Antibody Fv variants against a carboxymuconolactone decarboxylase-like protein

The target was a bacterial protein containing a carboxymuconolactone decarboxylase-like domain. Its modelled site comprised an aspartate-rich N-terminal loop and nearby, mostly helical surfaces.

Target sequence: MDLHDNAVTGDDDLCNALSAVNPAFGDFCVRVAAEAWGKPLIDQKTKALLAVALDVDNQSFHGPGVPFEAHVTMALKQGTTFAELEELLLWTCVYCGFNKAAGAFGRLNELKEKYKDKFPSA

Starting Fv: VH: EVQLVQSGAEVKKPGESLKISCKGSGYTSRYPWLAWVRQMPGKGLEWMGMIRPALDDLRYSPSFQGQVTISADKSITTAYLQWSSLKASDTAMYYCARFDFKYSSMKAYWGQGTLVTVSS VL: DIVMTQTPLSSPVTLGQPASISCRSSQSLLHNNGNIYLSWLQQRPGQPPRLLIYKVSNRASGVPDRFSGSGAGTDFTLKISRVEAEDVGVYYCMQSVQTPLTFGGGTKVEIK

Computed backbone of the complex, before any changes:
């Protein structure tokens, strides 16, 4: 494992949210995710965007761990804009279908409002 | 405020064991590295090793591998440095340090030091 | 192991004048994530080390702007634009791109 933080180990909000689901689940999830996110060839922003795309396909917009919101905020912390996230969701129409993408747009619009002050230039 | 408080100075004889501690408080990160650094009298800094206890990641400098034991108490983020048999050449100042390697920044915090004197 | 070589060994300076410290690494400090992990530490007499500069040129919190870092590849420089009495001490470069973490031999800054 790399000695430097990646998008997982450097994200205290994410790690705290995973521990709040269940301490053992959180510890295991962070250790395994930290190893995967720490692989060097695909950068952190790209991994975050891929995770968002998977959440669209799985419809993981709500519930424990809040996967879509977590991955959107990870992408924003890596320099992604909301415009880029909207382009990603349009792109997912091709592979996930319009209905799944529409659900994701609905959730993204809520997150744009929620995070406008924290990520004002996104 | 992050603070690292080390155990007090030690005067020991060769062959004796020793375990010194570094207790941290005021944390800003879940997965910090806790490091030990030796400074021999009048000399520079030598990294001995470090532990990231939350991820079971322990690394030694080759110069200190097998010479000391680094450990930590995960529940209270205390790090330990341990000798089974001290030598006179172990006389030095020992600092603990906490490194937070955030993606956009780095933070480092240092303890006050523990002076270890080994003489017959 | 990455060897860090500092020059000069000692840097006596007149108050208010600039000081410059050089650090050379035996190999690149560029990490696969695009960052260069070169730091500068200050150790005032009788005190523990303190982080001044990280990732070549970024000042740590509370560090005055008279301290600046620069460099690329294997050659790095710490500059103090106007030396003050409180700047007396030993300065170390440190690499953290890989273990073992390694330090330069130190440069003593003193008022002449």

All structures and binding effects described here were predicted by computation, not measured. Numbering runs sequentially along each chain, without an antibody numbering scheme. Binder residues are labelled VH or VL, and unlabelled residues belong to the target. The incumbent, meaning the best design so far, was initially the starting Fv, which could not be placed reliably on the target.

(1) Relative to the incumbent, VH arginine 52 to aspartate and VH arginine 59 to phenylalanine made the Fv a poorer predicted binder. These CDR-H2 replacements made the loop more negative, which may suit an acidic site badly, but neither design had a dependable pose to support this inference.

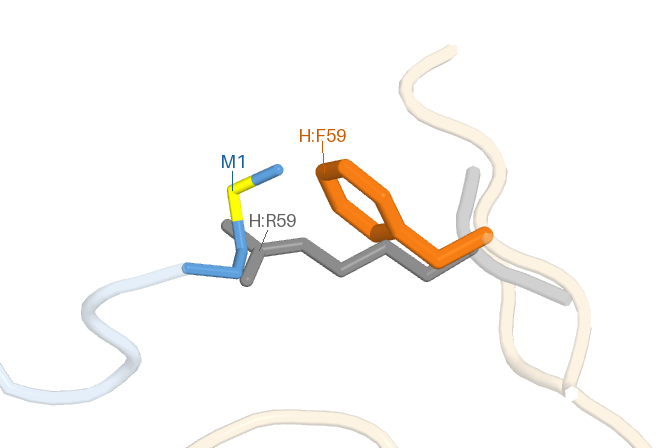
VH arginine 59 to phenylalanine is shown near target Met1, with the old side chain gray, the new one orange and the target blue. Here and below, any dashes link polar atoms that lie close in one sampled model; the text counts only contacts that most of the models share.

(2) The variant with VH arginine 30 to histidine and VH tyrosine 103 to isoleucine was compared with the incumbent, and its predicted binding was judged about equivalent. The placement of the altered loops, CDR-H1 and CDR-H3, remained uncertain, and neither replacement was kept.

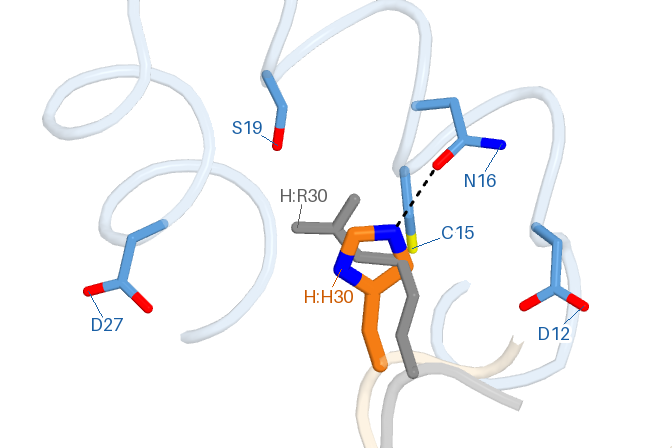
VH arginine 30 to histidine is shown with target Asp12, Cys15, Asn16, Ser19 and Asp27.

(3) In silico, VH tryptophan 33 to glutamine, VH leucine 55 to methionine, VH arginine 59 to phenylalanine and VH phenylalanine 101 to methionine were together expected to lower affinity. The replacements spanned all three VH CDRs, and no trustworthy contacts were available to explain the decline. The starting Fv stayed the incumbent.

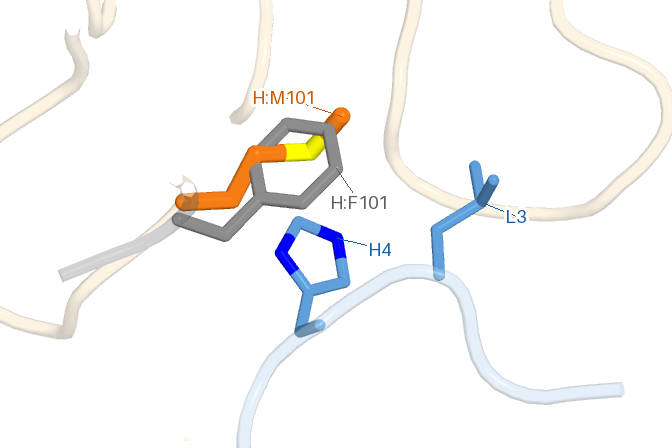
VH phenylalanine 101 to methionine is shown with target Leu3 and His4.

(4) Relative to the incumbent, VH arginine 30 to tyrosine, VH methionine 50 to valine, VH leucine 55 to glutamine and VH lysine 102 to arginine left predicted binding about the same. This set also altered every VH CDR without producing a well-defined complex, and it was dropped.

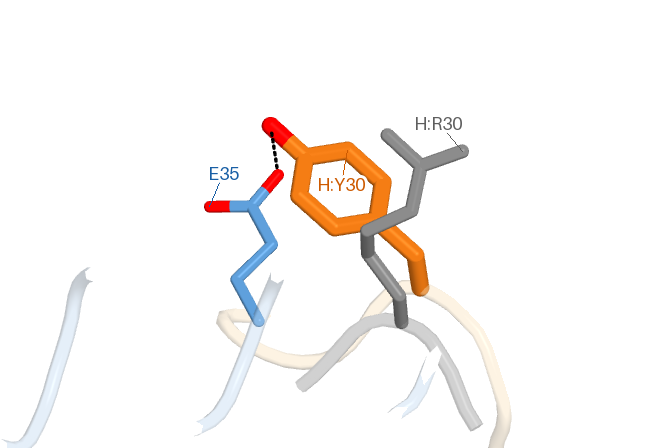
VH arginine 30 to tyrosine is shown with target Glu35.

(5) The variant with VL histidine 31 to glutamine and VL glutamine 98 to leucine was judged roughly equal to the incumbent in modelled binding. These CDR-L1 and CDR-L3 replacements left the pose unresolved and were not retained.

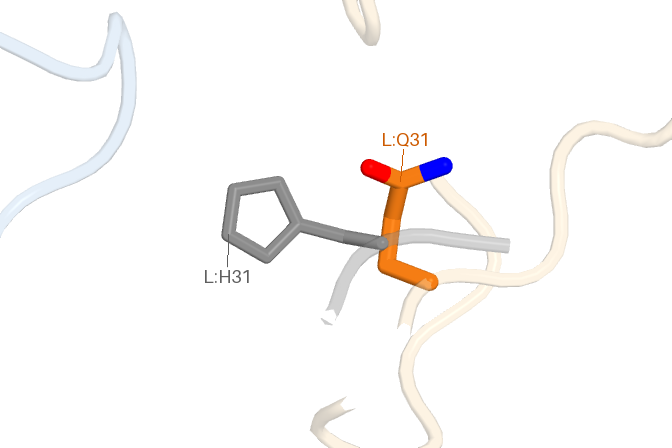
VL histidine 31 to glutamine is shown, with no target residue near enough to draw.

(6) In silico, VH phenylalanine 101 to tryptophan and VL valine 97 to methionine were not expected to alter affinity appreciably. Larger hydrophobic side chains in CDR-H3 and CDR-L3 did not settle the Fv on the target, and the incumbent stood.

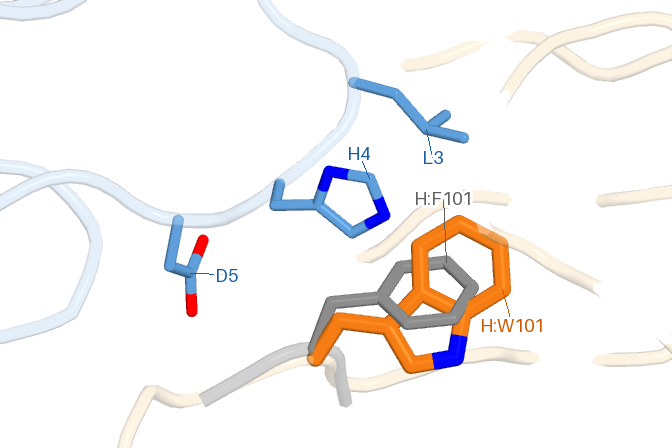
VH phenylalanine 101 to tryptophan is shown with target Leu3, His4 and Asp5.

(7) Relative to the incumbent, VH aspartate 100 to isoleucine and VH tyrosine 103 to phenylalanine made the Fv a better predicted binder. A credible pose emerged, in which VH Phe103 of CDR-H3 lay against Lys77, Gln78 and Gly79, while VH Ile100 grazed Asp5. Removing a carboxylate may have relieved repulsion from the acidic loop, and removing a hydroxyl may have eased burial of the ring. The effects could not be separated, and both replacements were carried forward.

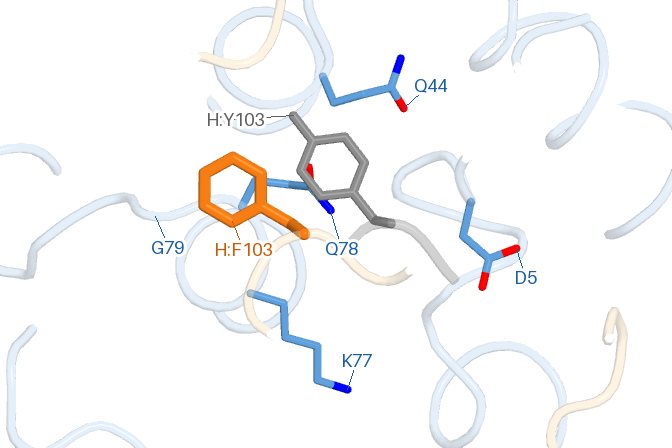
VH tyrosine 103 to phenylalanine is shown with target Asp5, Gln44, Lys77, Gln78 and Gly79.

(8) The variant with VH phenylalanine 101 to aspartate and VL tyrosine 37 to alanine was compared with the new incumbent, and its predicted binding was judged far worse. VH Phe101 had packed against Leu3 and His4 and formed a main-chain hydrogen bond with Asp5, while VL Tyr37 of CDR-L1 also rested on His4. The discarded variant had no reliable pose, plausibly because it removed the rings around His4 and brought a negative charge near Asp5.

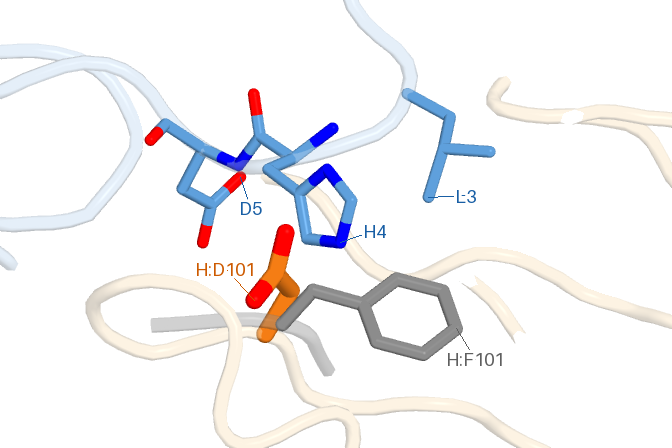
VH phenylalanine 101 to aspartate is shown with target Leu3, His4 and Asp5.

(9) In silico, VH alanine 54 to serine, VH lysine 102 to serine, VL asparagine 32 to arginine and VL valine 97 to leucine were together expected to raise affinity greatly. VL Arg32 of CDR-L1 formed a salt bridge with Asp5, where the asparagine had made no lasting contact. In CDR-H3, VH Lys102 had paired with Asp12 and hydrogen-bonded to the Gly10 backbone, whereas VH Ser102 sat against Asp13 and hydrogen-bonded to it. VH Ser54 and VL Leu97 only brushed the target, at Arg31 and Asp2 to His4 respectively.

The pose also shifted. VH Ser29 gained hydrogen bonds to Asp12 and Asn16, and the VH Arg30 backbone bonded to Asn16. In exchange, VH Arg30 left Cys15 and Ser19, and VH Tyr31 left Thr9. The new charge pair and the shorter side chain at VH 102 may have favored this seating, although no replacement was tested alone. All four were carried forward.

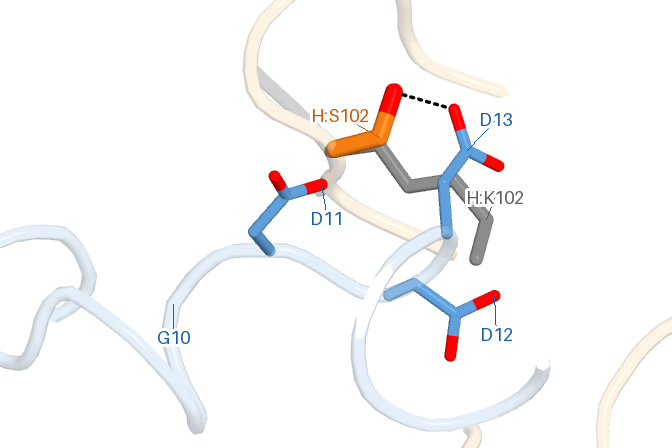
VH lysine 102 to serine is shown with target Gly10, Asp11, Asp12 and Asp13.

(10) Relative to the new incumbent, VH leucine 55 to arginine and VH phenylalanine 103 to leucine made the Fv a much poorer predicted binder. VH Leu55 of CDR-H2 had nestled against Thr9, Val30 and Arg31. VH Phe103 had packed against Lys77 and Phe119, with its backbone bonded to Asp11. The variant could not be placed with confidence and was dropped. The arginine may have been repelled by Arg31, and leucine may have substituted poorly for a flat ring.

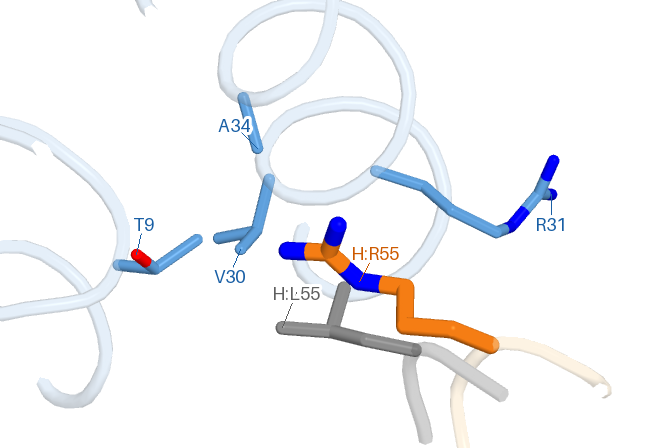
VH leucine 55 to arginine is shown with target Thr9, Val30, Arg31 and Ala34.

(11) The variant with VH serine 29 to aspartate, VH phenylalanine 103 to valine, VL leucine 97 to isoleucine and VL threonine 99 to leucine was judged far worse than the incumbent in computed binding. VH Asp29 kept the hydrogen bond to Asn16 but set a like charge beside Asp12. VH Val103 retained Lys77 while losing Phe119 and Asp11. VL Leu99 only skimmed Leu3, against which the threonine had packed, and VL Ile97 stayed peripheral. VH Tyr31 also lost Asn16, and VH Phe101 lost its main-chain bond with Asp12. Repulsion and looser packing probably both contributed, and the set was rejected.

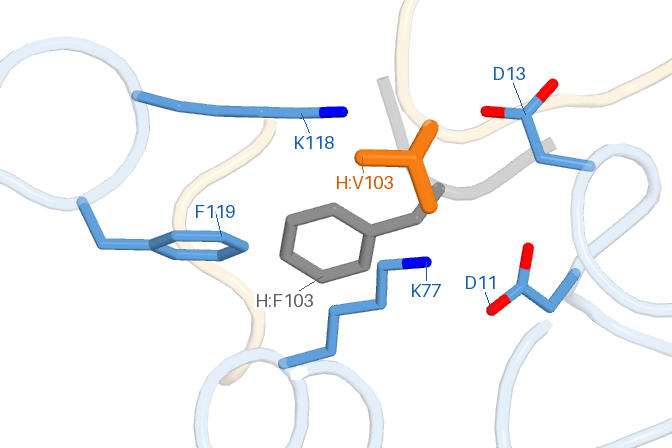
VH phenylalanine 103 to valine is shown with target Asp11, Asp13, Lys77, Lys118 and Phe119.

(12) In silico, VL tyrosine 37 to glutamate and VL serine 96 to threonine were expected to lower affinity sharply. VL Glu37 still lay against His4, and the backbone at VL 96 in CDR-L3 still hydrogen-bonded to it, so the contacts did not explain the loss. Exchanging a ring for a carboxylate near the acidic loop was one possible cause. The incumbent was retained.

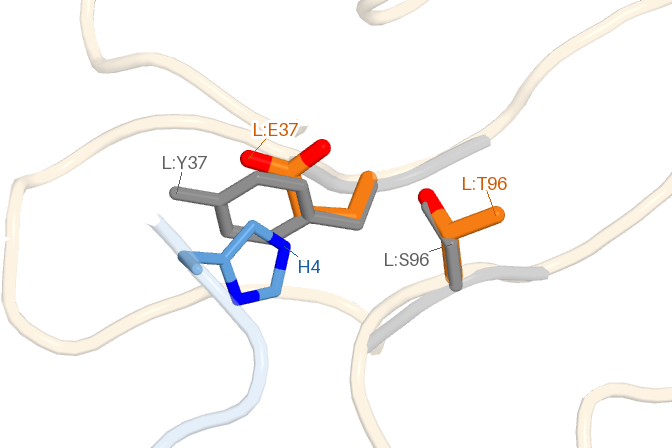
VL serine 96 to threonine and VL tyrosine 37 to glutamate are shown with target His4.

(13) Relative to the incumbent, VH isoleucine 100 to valine, VH phenylalanine 101 to tyrosine, VL histidine 31 to asparagine and VL arginine 32 to asparagine made the Fv a far weaker predicted binder. VH Ile100 and VH Phe101 had engaged Asp12, and the latter also His4. VL His31 had packed against His4 and hydrogen-bonded to Asp5, the salt-bridge partner of VL Arg32. No dependable pose remained, perhaps partly because short, neutral asparagines could not maintain this hold on Asp5. The variant was set aside.

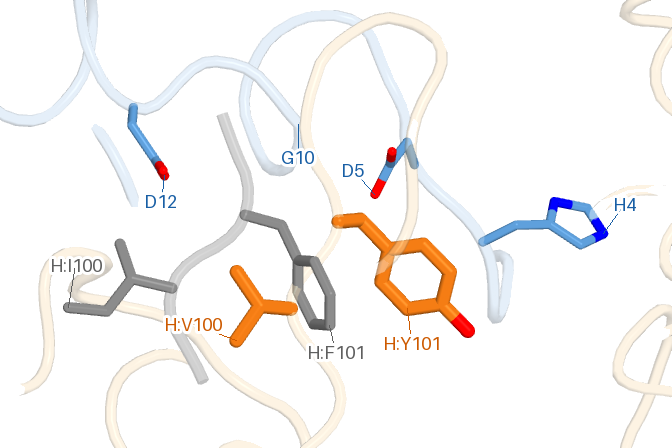
VH phenylalanine 101 to tyrosine and VH isoleucine 100 to valine are shown with target His4, Asp5, Gly10 and Asp12.

(14) The variant with VL histidine 31 to tyrosine and VL tyrosine 37 to serine was compared with the incumbent, and its predicted binding was judged much worse. VL Tyr31 preserved the histidine's contacts and added a hydrogen bond to the His4 backbone, but VL Ser37 scarcely reached His4. VH Phe103 gained packing against Lys118 and lost its backbone bond to Asp11. A tyrosine at VL 31 apparently could not compensate for the one removed at VL 37, and neither replacement was kept.

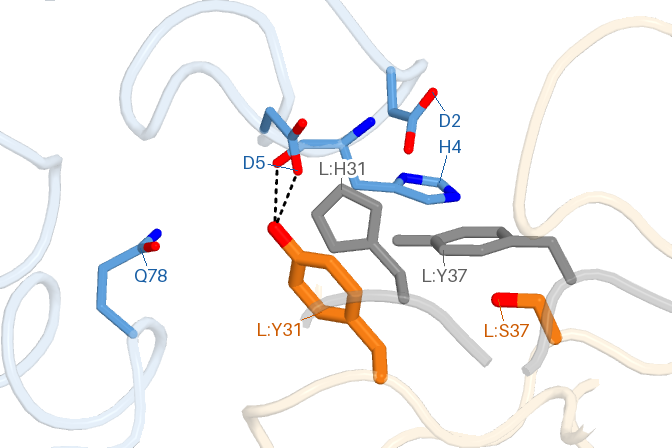
VL histidine 31 to tyrosine and VL tyrosine 37 to serine are shown with target Asp2, His4, Asp5 and Gln78.

(15) In silico, VH phenylalanine 103 to glutamine and VL arginine 32 to glutamine were expected to lower affinity greatly. VH Gln103 traded the contacts with Asp11, Lys77 and Phe119 for a hydrogen bond to Gln78. VL Gln32 lost the Asp5 salt bridge and merely grazed Pro40. The Fv shifted, bringing VH Arg52 and the VH Phe101 backbone to Asp5 and VH Trp33 to the Leu3 backbone, but breaking CDR-H1 hydrogen bonds to Asp12 and Asn16. The new polar contacts seemingly did not offset the losses, and the incumbent stood.

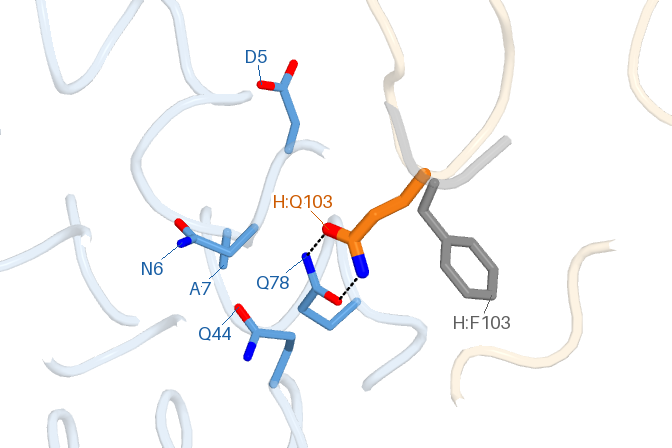
VH phenylalanine 103 to glutamine is shown with target Asp5, Asn6, Ala7, Gln44 and Gln78.

(16) Relative to the incumbent, VH serine 102 to threonine and VL asparagine 33 to aspartate made the Fv a much poorer predicted binder. VH Thr102 lost Asp13 and only brushed Asp5, while VL Asp33 gave up faint contacts with His4 and Lys77. VH Leu55 also left Val30, and VH Phe103 lost its bond to Asp11. The added methyl group may have crowded CDR-H3, or the acidic target may have repelled the new charge. Both replacements were dropped.

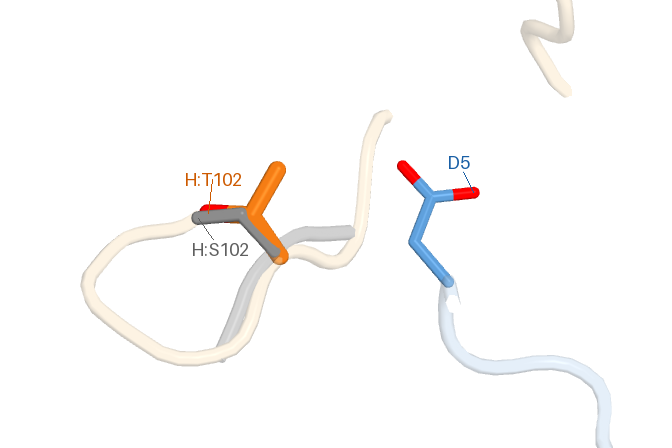
VH serine 102 to threonine is shown with target Asp5.

(17) The variant with VH leucine 58 to isoleucine, VH isoleucine 100 to valine, VH phenylalanine 101 to tyrosine and VL serine 96 to aspartate was judged far worse than the incumbent in modelled binding. VH 58 remained out of steady contact, and the other replaced positions kept their partners, with VH Tyr101 adding a backbone hydrogen bond to Asp12. CDR-H1 rearranged, gaining contacts with Asp27 and Asp12, while VH Ser29 lost its bond to Asp12 and VH Arg30 and VH Tyr31 lost contacts with Asn16. That rearrangement or the added negative charge may have been responsible, since contacts at the replaced positions offered no explanation. The variant was not kept.

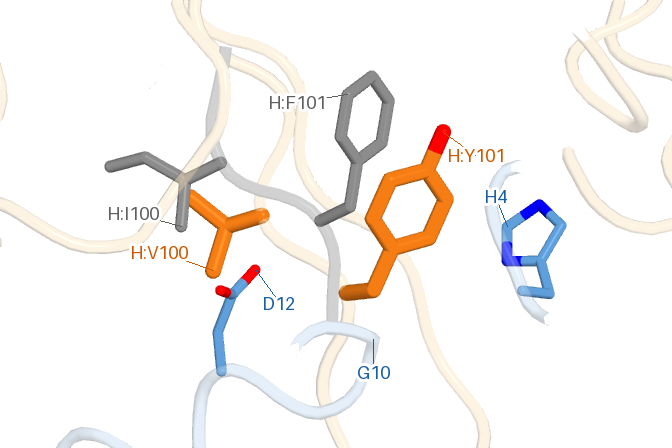
VH phenylalanine 101 to tyrosine and VH isoleucine 100 to valine are shown with target His4, Gly10 and Asp12.

The best design overall was variant 9, which differed from the start by VH Ser54, VH Ile100, VH Ser102, VH Phe103, VL Arg32 and VL Leu97. It was predicted to bind far better than the starting Fv, and its interface was modelled with moderate confidence.

Final Fv: VH: EVQLVQSGAEVKKPGESLKISCKGSGYTSRYPWLAWVRQMPGKGLEWMGMIRPSLDDLRYSPSFQGQVTISADKSITTAYLQWSSLKASDTAMYYCARFIFSFSSMKAYWGQGTLVTVSS VL: DIVMTQTPLSSPVTLGQPASISCRSSQSLLHRNGNIYLSWLQQRPGQPPRLLIYKVSNRASGVPDRFSGSGAGTDFTLKISRVEAEDVGVYYCMQSLQTPLTFGGGTKVEIK

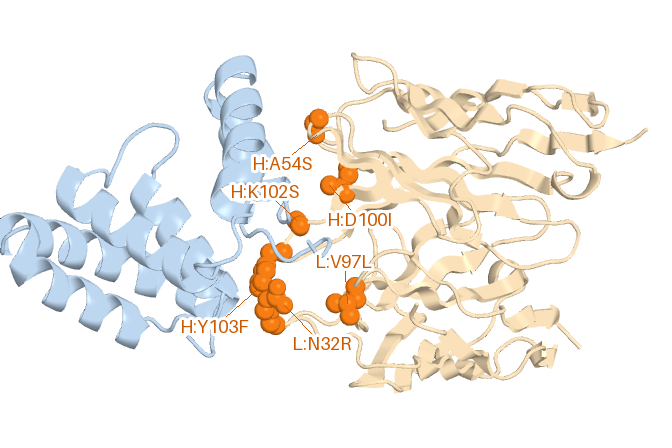
The whole final complex is shown with the target pale blue, the Fv pale orange and the side chains that differ from the start as orange spheres.

The predictions favored a binder that surrounded Leu3 and His4 with largely aromatic side chains and met the nearby aspartates with positive charges or hydrogen-bond donors. His4 was held by VH Phe101, VL His31, VL Tyr37 and the VL Ser96 backbone, and Leu3 by VH Trp33, VH Met50 and VL Thr99. Arginines at VL 32 and VH 30 paired with Asp5 and Asp27, while those at VH 52 and VH 59 bonded to the target backbone. Small hydroxyl side chains suited VH 29, facing Asp12 and Asn16, and VH 102, facing Asp13. Further packing came from aliphatic residues at VH 55 and VH 100, from VH Tyr31 against the helices, and from VH Phe103 against Lys77 and Phe119.

The predictions disfavored added acidic residues, as every variant containing one fared worse. They also disfavored variants that removed the rings at VL 37 or VH 101 or, once the interface had formed, replaced VH Phe103 or VL Arg32. Because replacements always came in groups, these preferences for individual positions remained inferences.